# Side-chain changes in a minibinder against a DUF7768 protein

Target, a DUF7768 domain-containing protein from Actinomycetes: MVDDRKLIIYTAQSKHFFYCRDAVCEFVFHMGAVPLNPFRVFDYFLSDRVSRDVVRDGNRRIIEASDEVWVFGQELADGVILEIALATRLAKPLRYFSIGARAADIGPIPPGQLTVEDEVLMMSGLDEPQIRQHIVEQSTETIISAMGRARELSGI

Starting binder, 89 residues: SERKKAKIKKSFEDAVKQYLELAKERNPDNPEAIKVVEEAKPVHLKKHDEGLAKGMTFDEQMKLMMKFEAIADAGDDAGKAFEQFEKDN

The predicted pose of the binder on its target:
Amino acid sequence: MVDDRKLIIYTAQSKHFFYCRDAVCEFVFHMGAVPLNPFRVFDYFLSDRVSRDVVRDGNRRIIEASDEVWVFGQELADGVILEIALATRLAKPLRYFSIGARAADIGPIPPGQLTVEDEVLMMSGLDEPQIRQHIVEQSTETIISAMGRARELSGI
Amino acid sequence: SERKKAKIKKSFEDAVKQYLELAKERNPDNPEAIKVVEEAKPVHLKKHDEGLAKGMTFDEQMKLMMKFEAIADAGDDAGKAFEQFEKDN
């Protein structure tokens, strides 16, 4: 039996683009799928009421429940890279898009065109070409490990 | 650092600008609401600048941004929402 239900999409985005969260959701709906955006599901400020570890477990569970992970933004924050690594570990298809305040401004980005925030470079000790290769090859877990954050992938 | 503060300031300015533009799209027949949102913009930008100088955390920045979003989304209630913001802040 072929399952023709709409796909459920975890929408990974940097908190620096919090104001884009509705445009991201609109874009996913326009693509014929159903968005699960962490900034709409958990609202950013709810995290002040529970520990970060509890929120991280919740995000992992949402990714596990999703059919695919779509990444929004050319410049990836450390938290987004972690979510890419989790998606890869869970064998979730990954797609990459730009981000903007209007759904019409969102479009696909080739993985080879992605960049990372300076903090990722500094904490990982990797250079831009190494980072880009890990993104393209879906070995972003190596970036997380280089940042000293491998525990966050295991669900400690 | 002054470079990191400049990036954060620009990010906040961009968000506020986009909320104003979205308010215009959502309220085409309500110029009074848009005027309130336009008046609220420099007040929030100033609060953000003052906060950055005092070590405003990212979480505090997000809460301020959401207060502006609430005004921008309030339609006929924009004036009341801005008055409440000024009272509380």

The site combined the target's Phe18, Tyr19, Tyr44 and His16 with several charged residues. Binder helix 1 lay against target Tyr19 and formed salt bridges to Arg102 and Asp118. Helix 3 covered target Lys15, His16, Phe18 and Tyr44 and paired with Arg21.

All structures and binding effects here were inferred by computation, not observed. Each mutant was made from the incumbent, the best design so far, and mutated positions always belong to the binder.

## Charged edges and the face of helix 3

The first mutant changed Arg3 to Met and Lys63 to Arg. Arg3 had formed a salt bridge with target Asp118, while Lys63 only grazed target Asp48. The pair was predicted to be tolerated, and the starting design remained the incumbent. Met3 lost its bridge, but Arg63 gained one to Asp48 and binder Ser11 hydrogen-bonded to the target His16 backbone, so loss and gain may have cancelled.

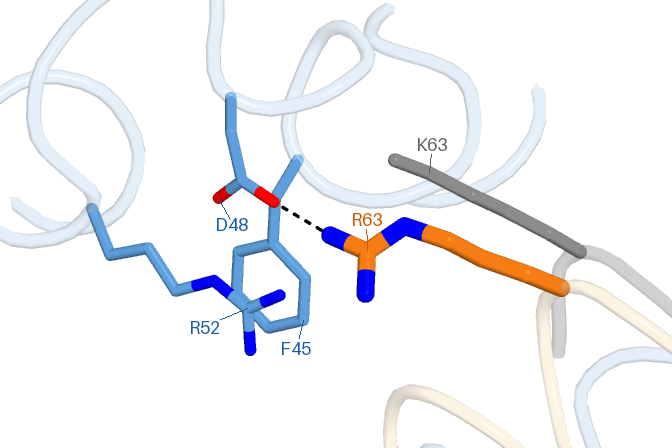
Lys63 to Arg, with the old side chain gray, the new one orange, and target Phe45, Asp48 and Arg52 blue. In every panel, a dashed line is a polar contact in that particular model; some don't hold up in repeat predictions, and the text doesn't count them.

Next came Glu25 to Lys with Asp59 to Ala. Glu25 had paired with target Arg102, and Asp59 had hydrogen-bonded to target Tyr44 near the like charge of Asp48. The mutant came out far behind in the prediction. No reliable pose emerged, although lysine facing arginine would plausibly be repelled.

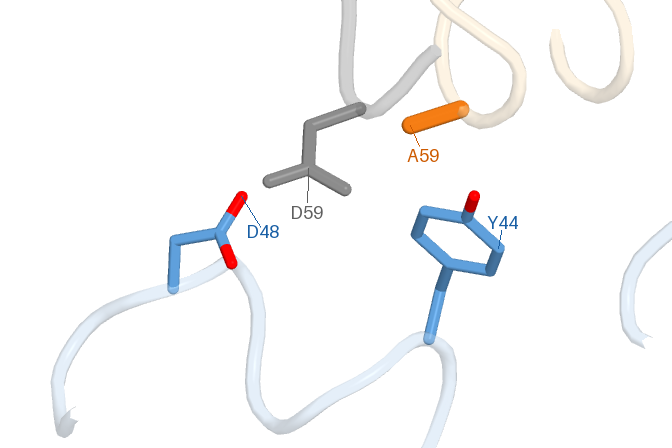
Asp59 to Ala, beside target Tyr44 and Asp48.

Lys63 to Tyr and Glu69 to Asp altered a slight contact with target Asp48 and a salt bridge to target Arg21. By the score, this mutant was about level with the incumbent, which stayed. Tyr63 lay against target Tyr44 and Ser47 and hydrogen-bonded to Asp48, perhaps compensating for the shorter Asp69, which scarcely reached Arg21.

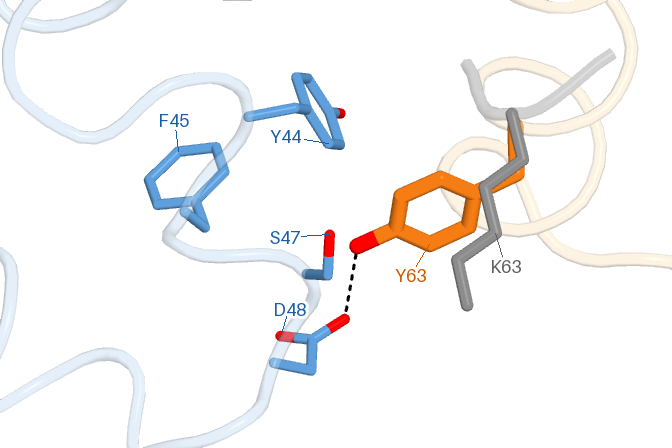
Lys63 to Tyr, with target Tyr44, Phe45, Ser47 and Asp48.

Glu25 to Asp shortened the partner of target Arg102, while Met62 to Trp enlarged a residue resting on target Phe18 and Tyr44. The combination was computed to be strongly unfavorable. The binder could not be placed with confidence, possibly because the indole was too bulky or the acid too short.

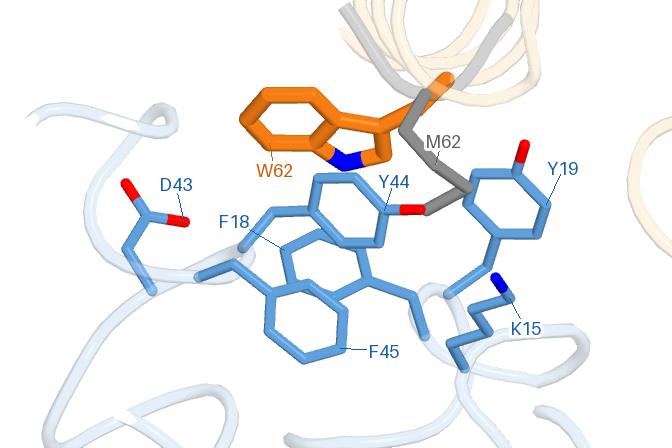
Met62 to Trp, among target residues including Phe18, Tyr19 and Tyr44.

Met62 to Tyr, over the same two rings, was paired with Lys63 to Ile, near target Asp48. This design was inferior by the score. Its pose was also uncertain, consistent with limited room for an aromatic ring at position 62.

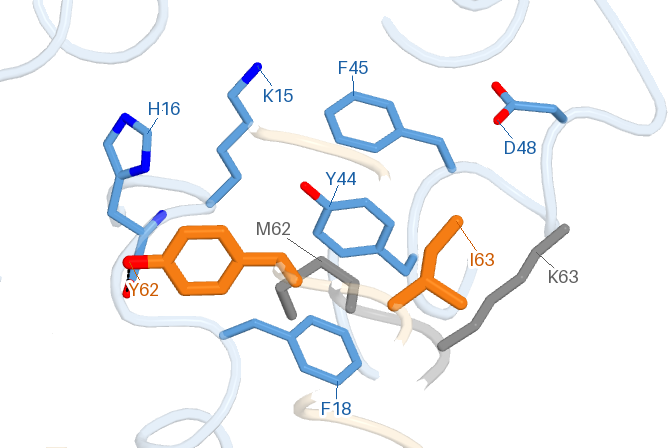
Met62 to Tyr and Lys63 to Ile, near target Phe18, Tyr44 and Asp48.

## Around the target's His16 loop and adjoining helix

Lys7 to Asn changed a residue with no steady partner, and Phe58 to Tyr changed one packed against target Lys15, His16 and Tyr44. The prediction put this mutant behind. Asn7 remained unengaged and Tyr58 kept only His16, suggesting that the added hydroxyl fitted poorly.

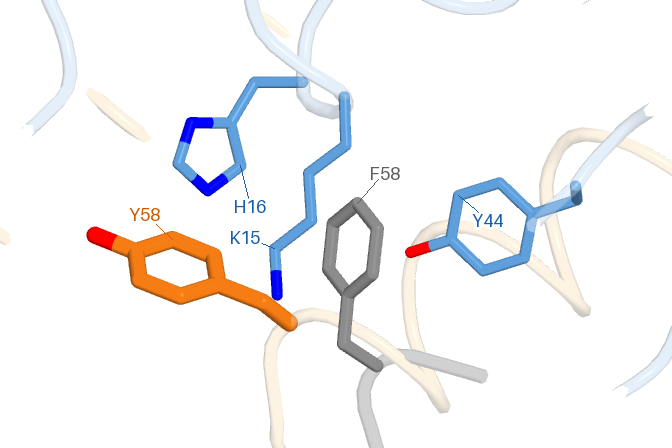
Phe58 to Tyr, with target Lys15, His16 and Tyr44.

Ser11 to Ile, where serine had brushed target His16, accompanied Phe58 to Leu, which removed the ring lying on target Lys15, His16 and Tyr44. The pair was computed to be favorable and became the incumbent. Ile11 packed against His16, Leu58 retained Lys15 and His16, and binder Asp59 bridged to Lys15. Binder Gln18 also gained hydrogen bonds to target Tyr19 and the Ala101 backbone. The helices may have seated better, though neither mutation was tested alone.

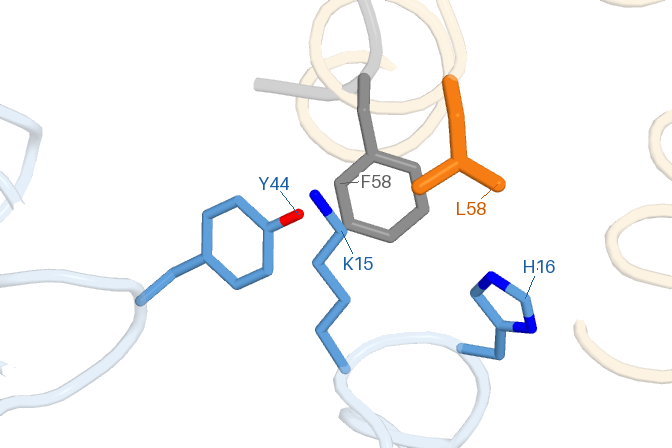
Phe58 to Leu, with target Lys15, His16 and Tyr44.

Met66 to Asn and Glu69 to Asn followed. Met66 had covered target Phe18 and Tyr44, while Glu69 touched target Tyr19 and paired with Arg21. Together they were predicted to be severely damaging. No dependable pose remained, plausibly because short neutral amides supplied neither nonpolar surface nor charge.

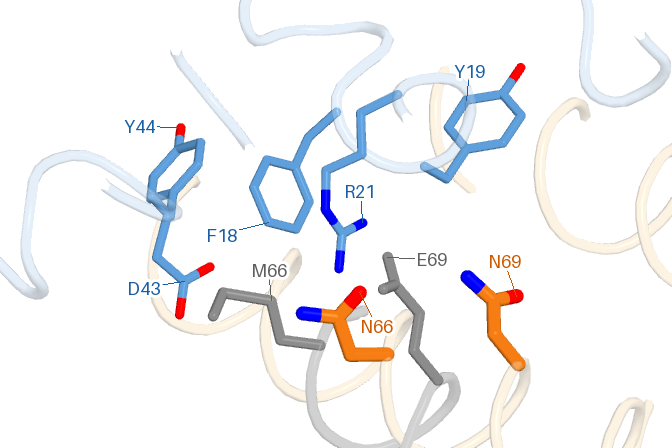
Met66 to Asn and Glu69 to Asn, near target Phe18, Tyr19, Arg21 and Tyr44.

Glu21 to Tyr, at a position without a steady contact, was combined with Leu58 to Gln, against target Lys15 and His16. The mutant came out behind in the prediction. Tyr21 engaged target Arg102 and Gln58 hydrogen-bonded to both its neighbors, but target Tyr19 lost its hydrogen bond from binder Gln18 and its packing with Glu69. The new polar bonds may not have repaid those losses and the cost of shedding water.

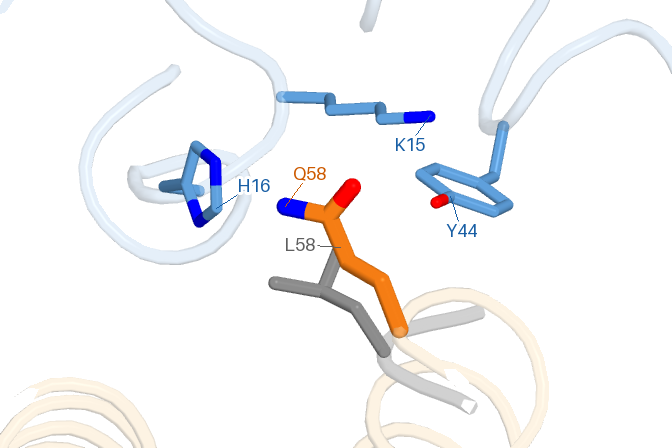
Leu58 to Gln, with target Lys15, His16 and Tyr44.

## The salt bridges at the rim

Arg3 to Glu reversed the charge paired with target Asp118, and Glu21 to Gln neutralized an unengaged residue. The result was computed to be unfavorable. Neither new side chain held a target contact, making the lost bridge the likelier cause, perhaps compounded by repulsion between acids.

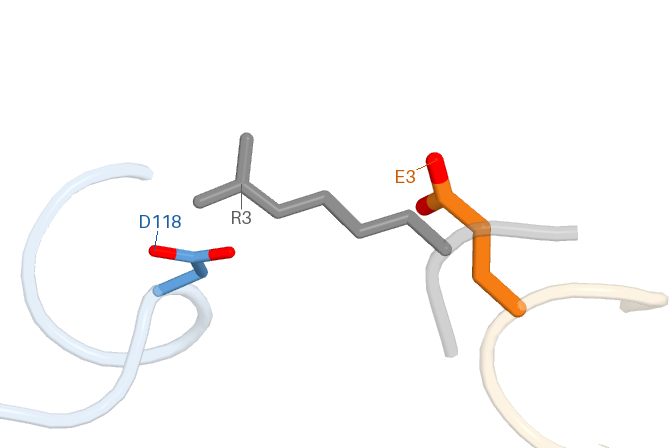
Arg3 to Glu, near target Asp118.

Lys7, now bridged to target Glu75, was changed to Met, and the unengaged Glu21 to Asp. By the score, the mutant was inferior. Met7 only skimmed target His16 and Glu75, Asp21 hardly met target Arg102, and binder Gln18 lost its hydrogen bonds. A positive charge probably suited the acidic patch near position 7 better.

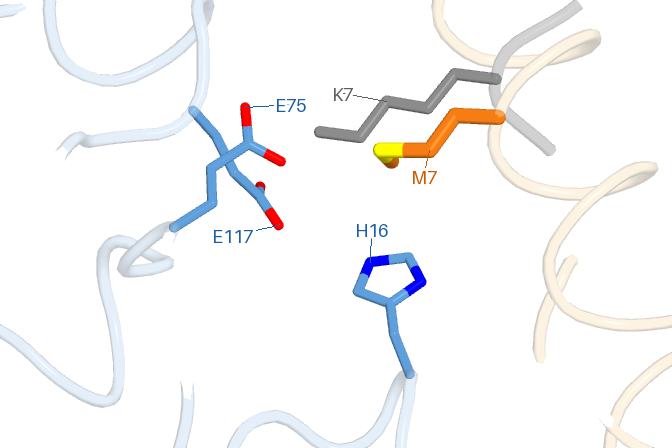
Lys7 to Met, with target His16, Glu75 and Glu117.

Arg26 to Met and Glu69 to Lys replaced the salt-bridge partners of target Asp22 and Arg21, respectively. This mutant fell far behind in the prediction. Neither new residue held the target, and binder Gln18 came away from target Tyr19. Repulsion between Lys69 and Arg21 may have added to the loss of the bridges.

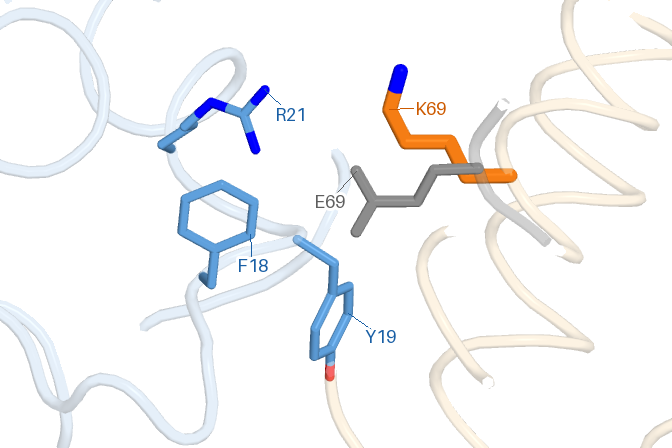
Glu69 to Lys, with target Phe18, Tyr19 and Arg21.

Leu22 to Phe enlarged a residue just touching target Ala101, while Glu25 to Met removed the charge facing target Arg102. The pair was computed to be highly unfavorable. Phe22 gained no packing, Met25 had no steady partner, and binder Gln18 lost its contacts. Every replacement of Glu25 had fared badly, implicating its bridge, though each came with another mutation.

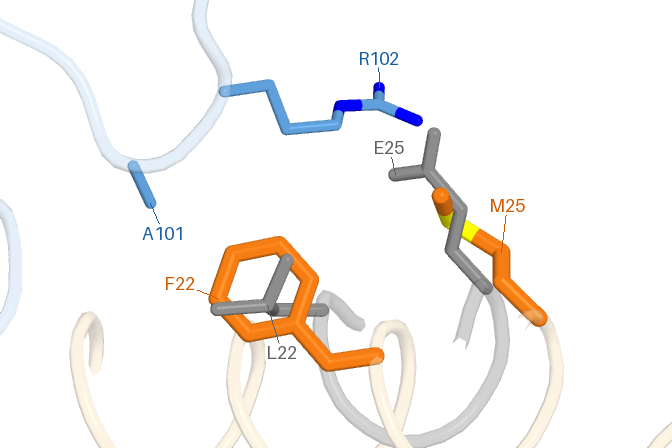
Leu22 to Phe and Glu25 to Met, beside target Ala101 and Arg102.

## The aromatic center

Ile11 to Ser and Asp14 to Asn altered residues that had rested on target His16 and grazed target Tyr19, respectively. The combination was predicted to be damaging. Ser11 and Asn14 made only glancing contacts, and binder Asp59 lost its bridge to target Lys15. Binder Gln18 and Glu69 each lost a contact with target Tyr19, suggesting a broader shift that could not be assigned to either mutation.

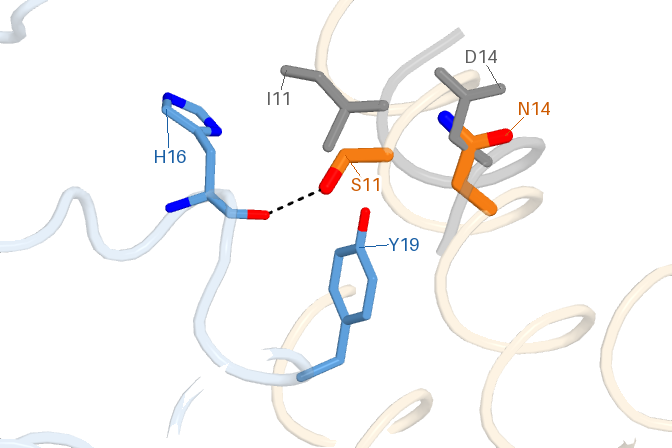
Ile11 to Ser and Asp14 to Asn, with target His16 and Tyr19.

Ala15 to Val added bulk against target Tyr19, and Glu69 to Asp shortened the partner of target Arg21. The design was far inferior by the score and had no trustworthy pose. Because Asp69 had been tolerated in another background, crowding by the branched valine was the likelier explanation.

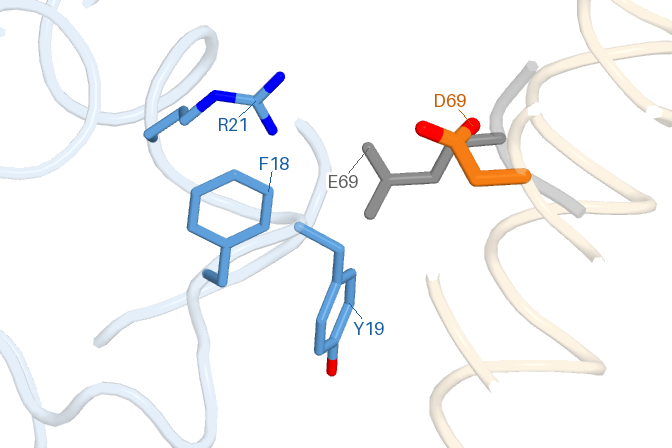
Glu69 to Asp, with target Phe18, Tyr19 and Arg21.

Ile11 to Asn and Met66 to Leu changed the packing on target His16 and on target Phe18 and Tyr44. The prediction placed the mutant far behind. Asn11 merely brushed target Tyr19, which lost its contacts with binder Gln18 and the binder's own Tyr19. Leu66 held no steady contact, suggesting that this position needed methionine's reach as well as its nonpolar character.

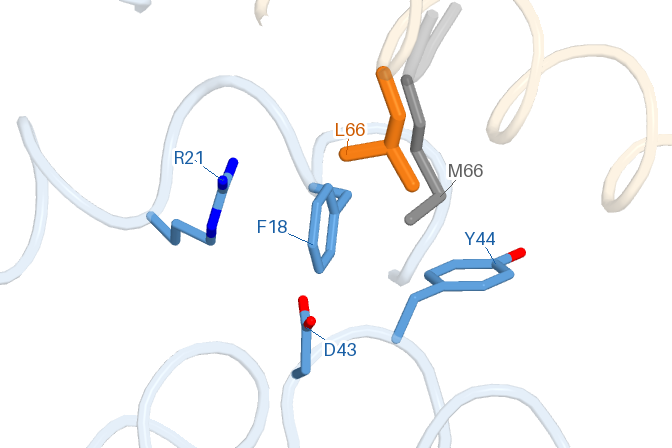
Met66 to Leu, with target Phe18, Arg21, Asp43 and Tyr44.

Ile11 to Ser, at target His16, was then paired with Met62 to Val, where methionine had touched target His16, Phe18 and Tyr44. This was predicted to be advantageous, and the mutant became the incumbent. Ser11 had no steady contact, but Val62 kept Phe18 and Tyr44, and binder Lys63 also settled against Tyr44. Compact valine probably suited a space where large rings had fared poorly.

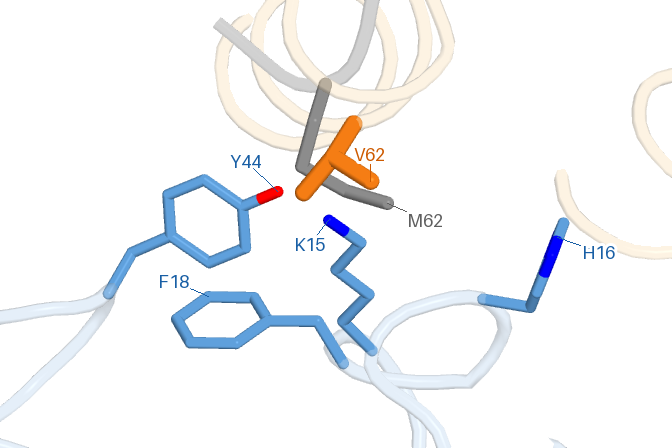
Met62 to Val, with target Lys15, His16, Phe18 and Tyr44.

Gln18 to Leu replaced a residue hydrogen-bonded to target Tyr19 and the Ala101 backbone, while Met65 to Gln replaced one packed against that tyrosine. The mutant came out ahead in the prediction and was kept. Leu18 lay across target Tyr19, Ala101 and Arg102, whereas Gln65 only skirted target Phe18 and Tyr19. Binder Lys7 and Ser11 gained contacts with target His16. Nonpolar packing at position 18 may have outweighed the lost hydrogen bonds, though the two mutations were not separated.

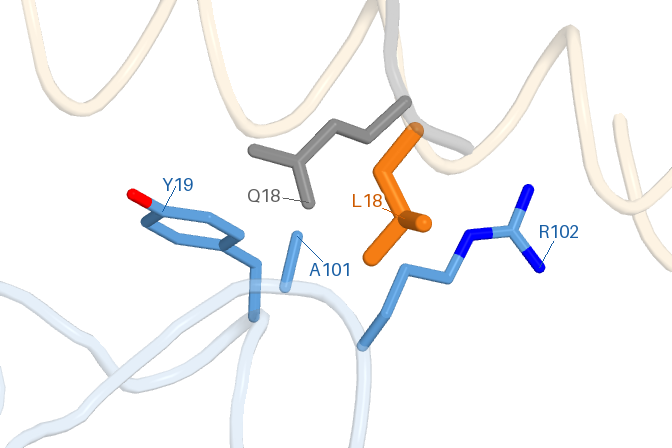
Gln18 to Leu, with the old binder laid onto the new pose beside target Tyr19, Ala101 and Arg102.

## The whole interface

The best design differed from the start by Gln18 to Leu, Phe58 to Leu, Met62 to Val and Met65 to Gln. It was far superior to the start by the score, with a confidently predicted interface.

Final sequence: SERKKAKIKKSFEDAVKLYLELAKERNPDNPEAIKVVEEAKPVHLKKHDEGLAKGMTLDEQVKLQMKFEAIADAGDDAGKAFEQFEKDN

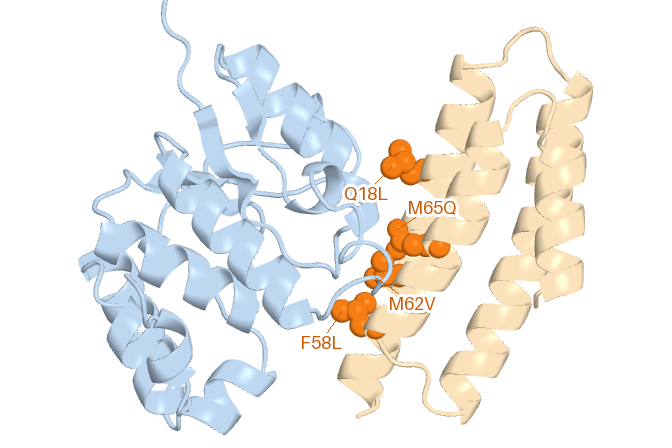
The final complex, with the target pale blue, the binder pale orange and side chains that differ from the start as orange spheres.

The predictions favored a nonpolar center of closely fitted size. On helix 1, this meant small Ala15 and aliphatic Leu18, alongside the binder's Tyr19, against target Tyr19. On helix 3, it meant Leu58 against target Lys15 and His16, with compact Val62 and long, flexible Met66 over target Phe18 and Tyr44.

Around that center, they favored complementary charges: binder Arg3 and Lys7 toward the target's Glu75, Glu117 and Asp118, and binder Glu25, Asp59 and Glu69 toward target Arg102, Lys15 and Arg21, respectively. Although paired mutations left individual effects uncertain, the predictions argued against aromatic bulk at 62, branching at 15, polar groups at 58, shorter side chains at 25 or 66, and charge reversal at the rim.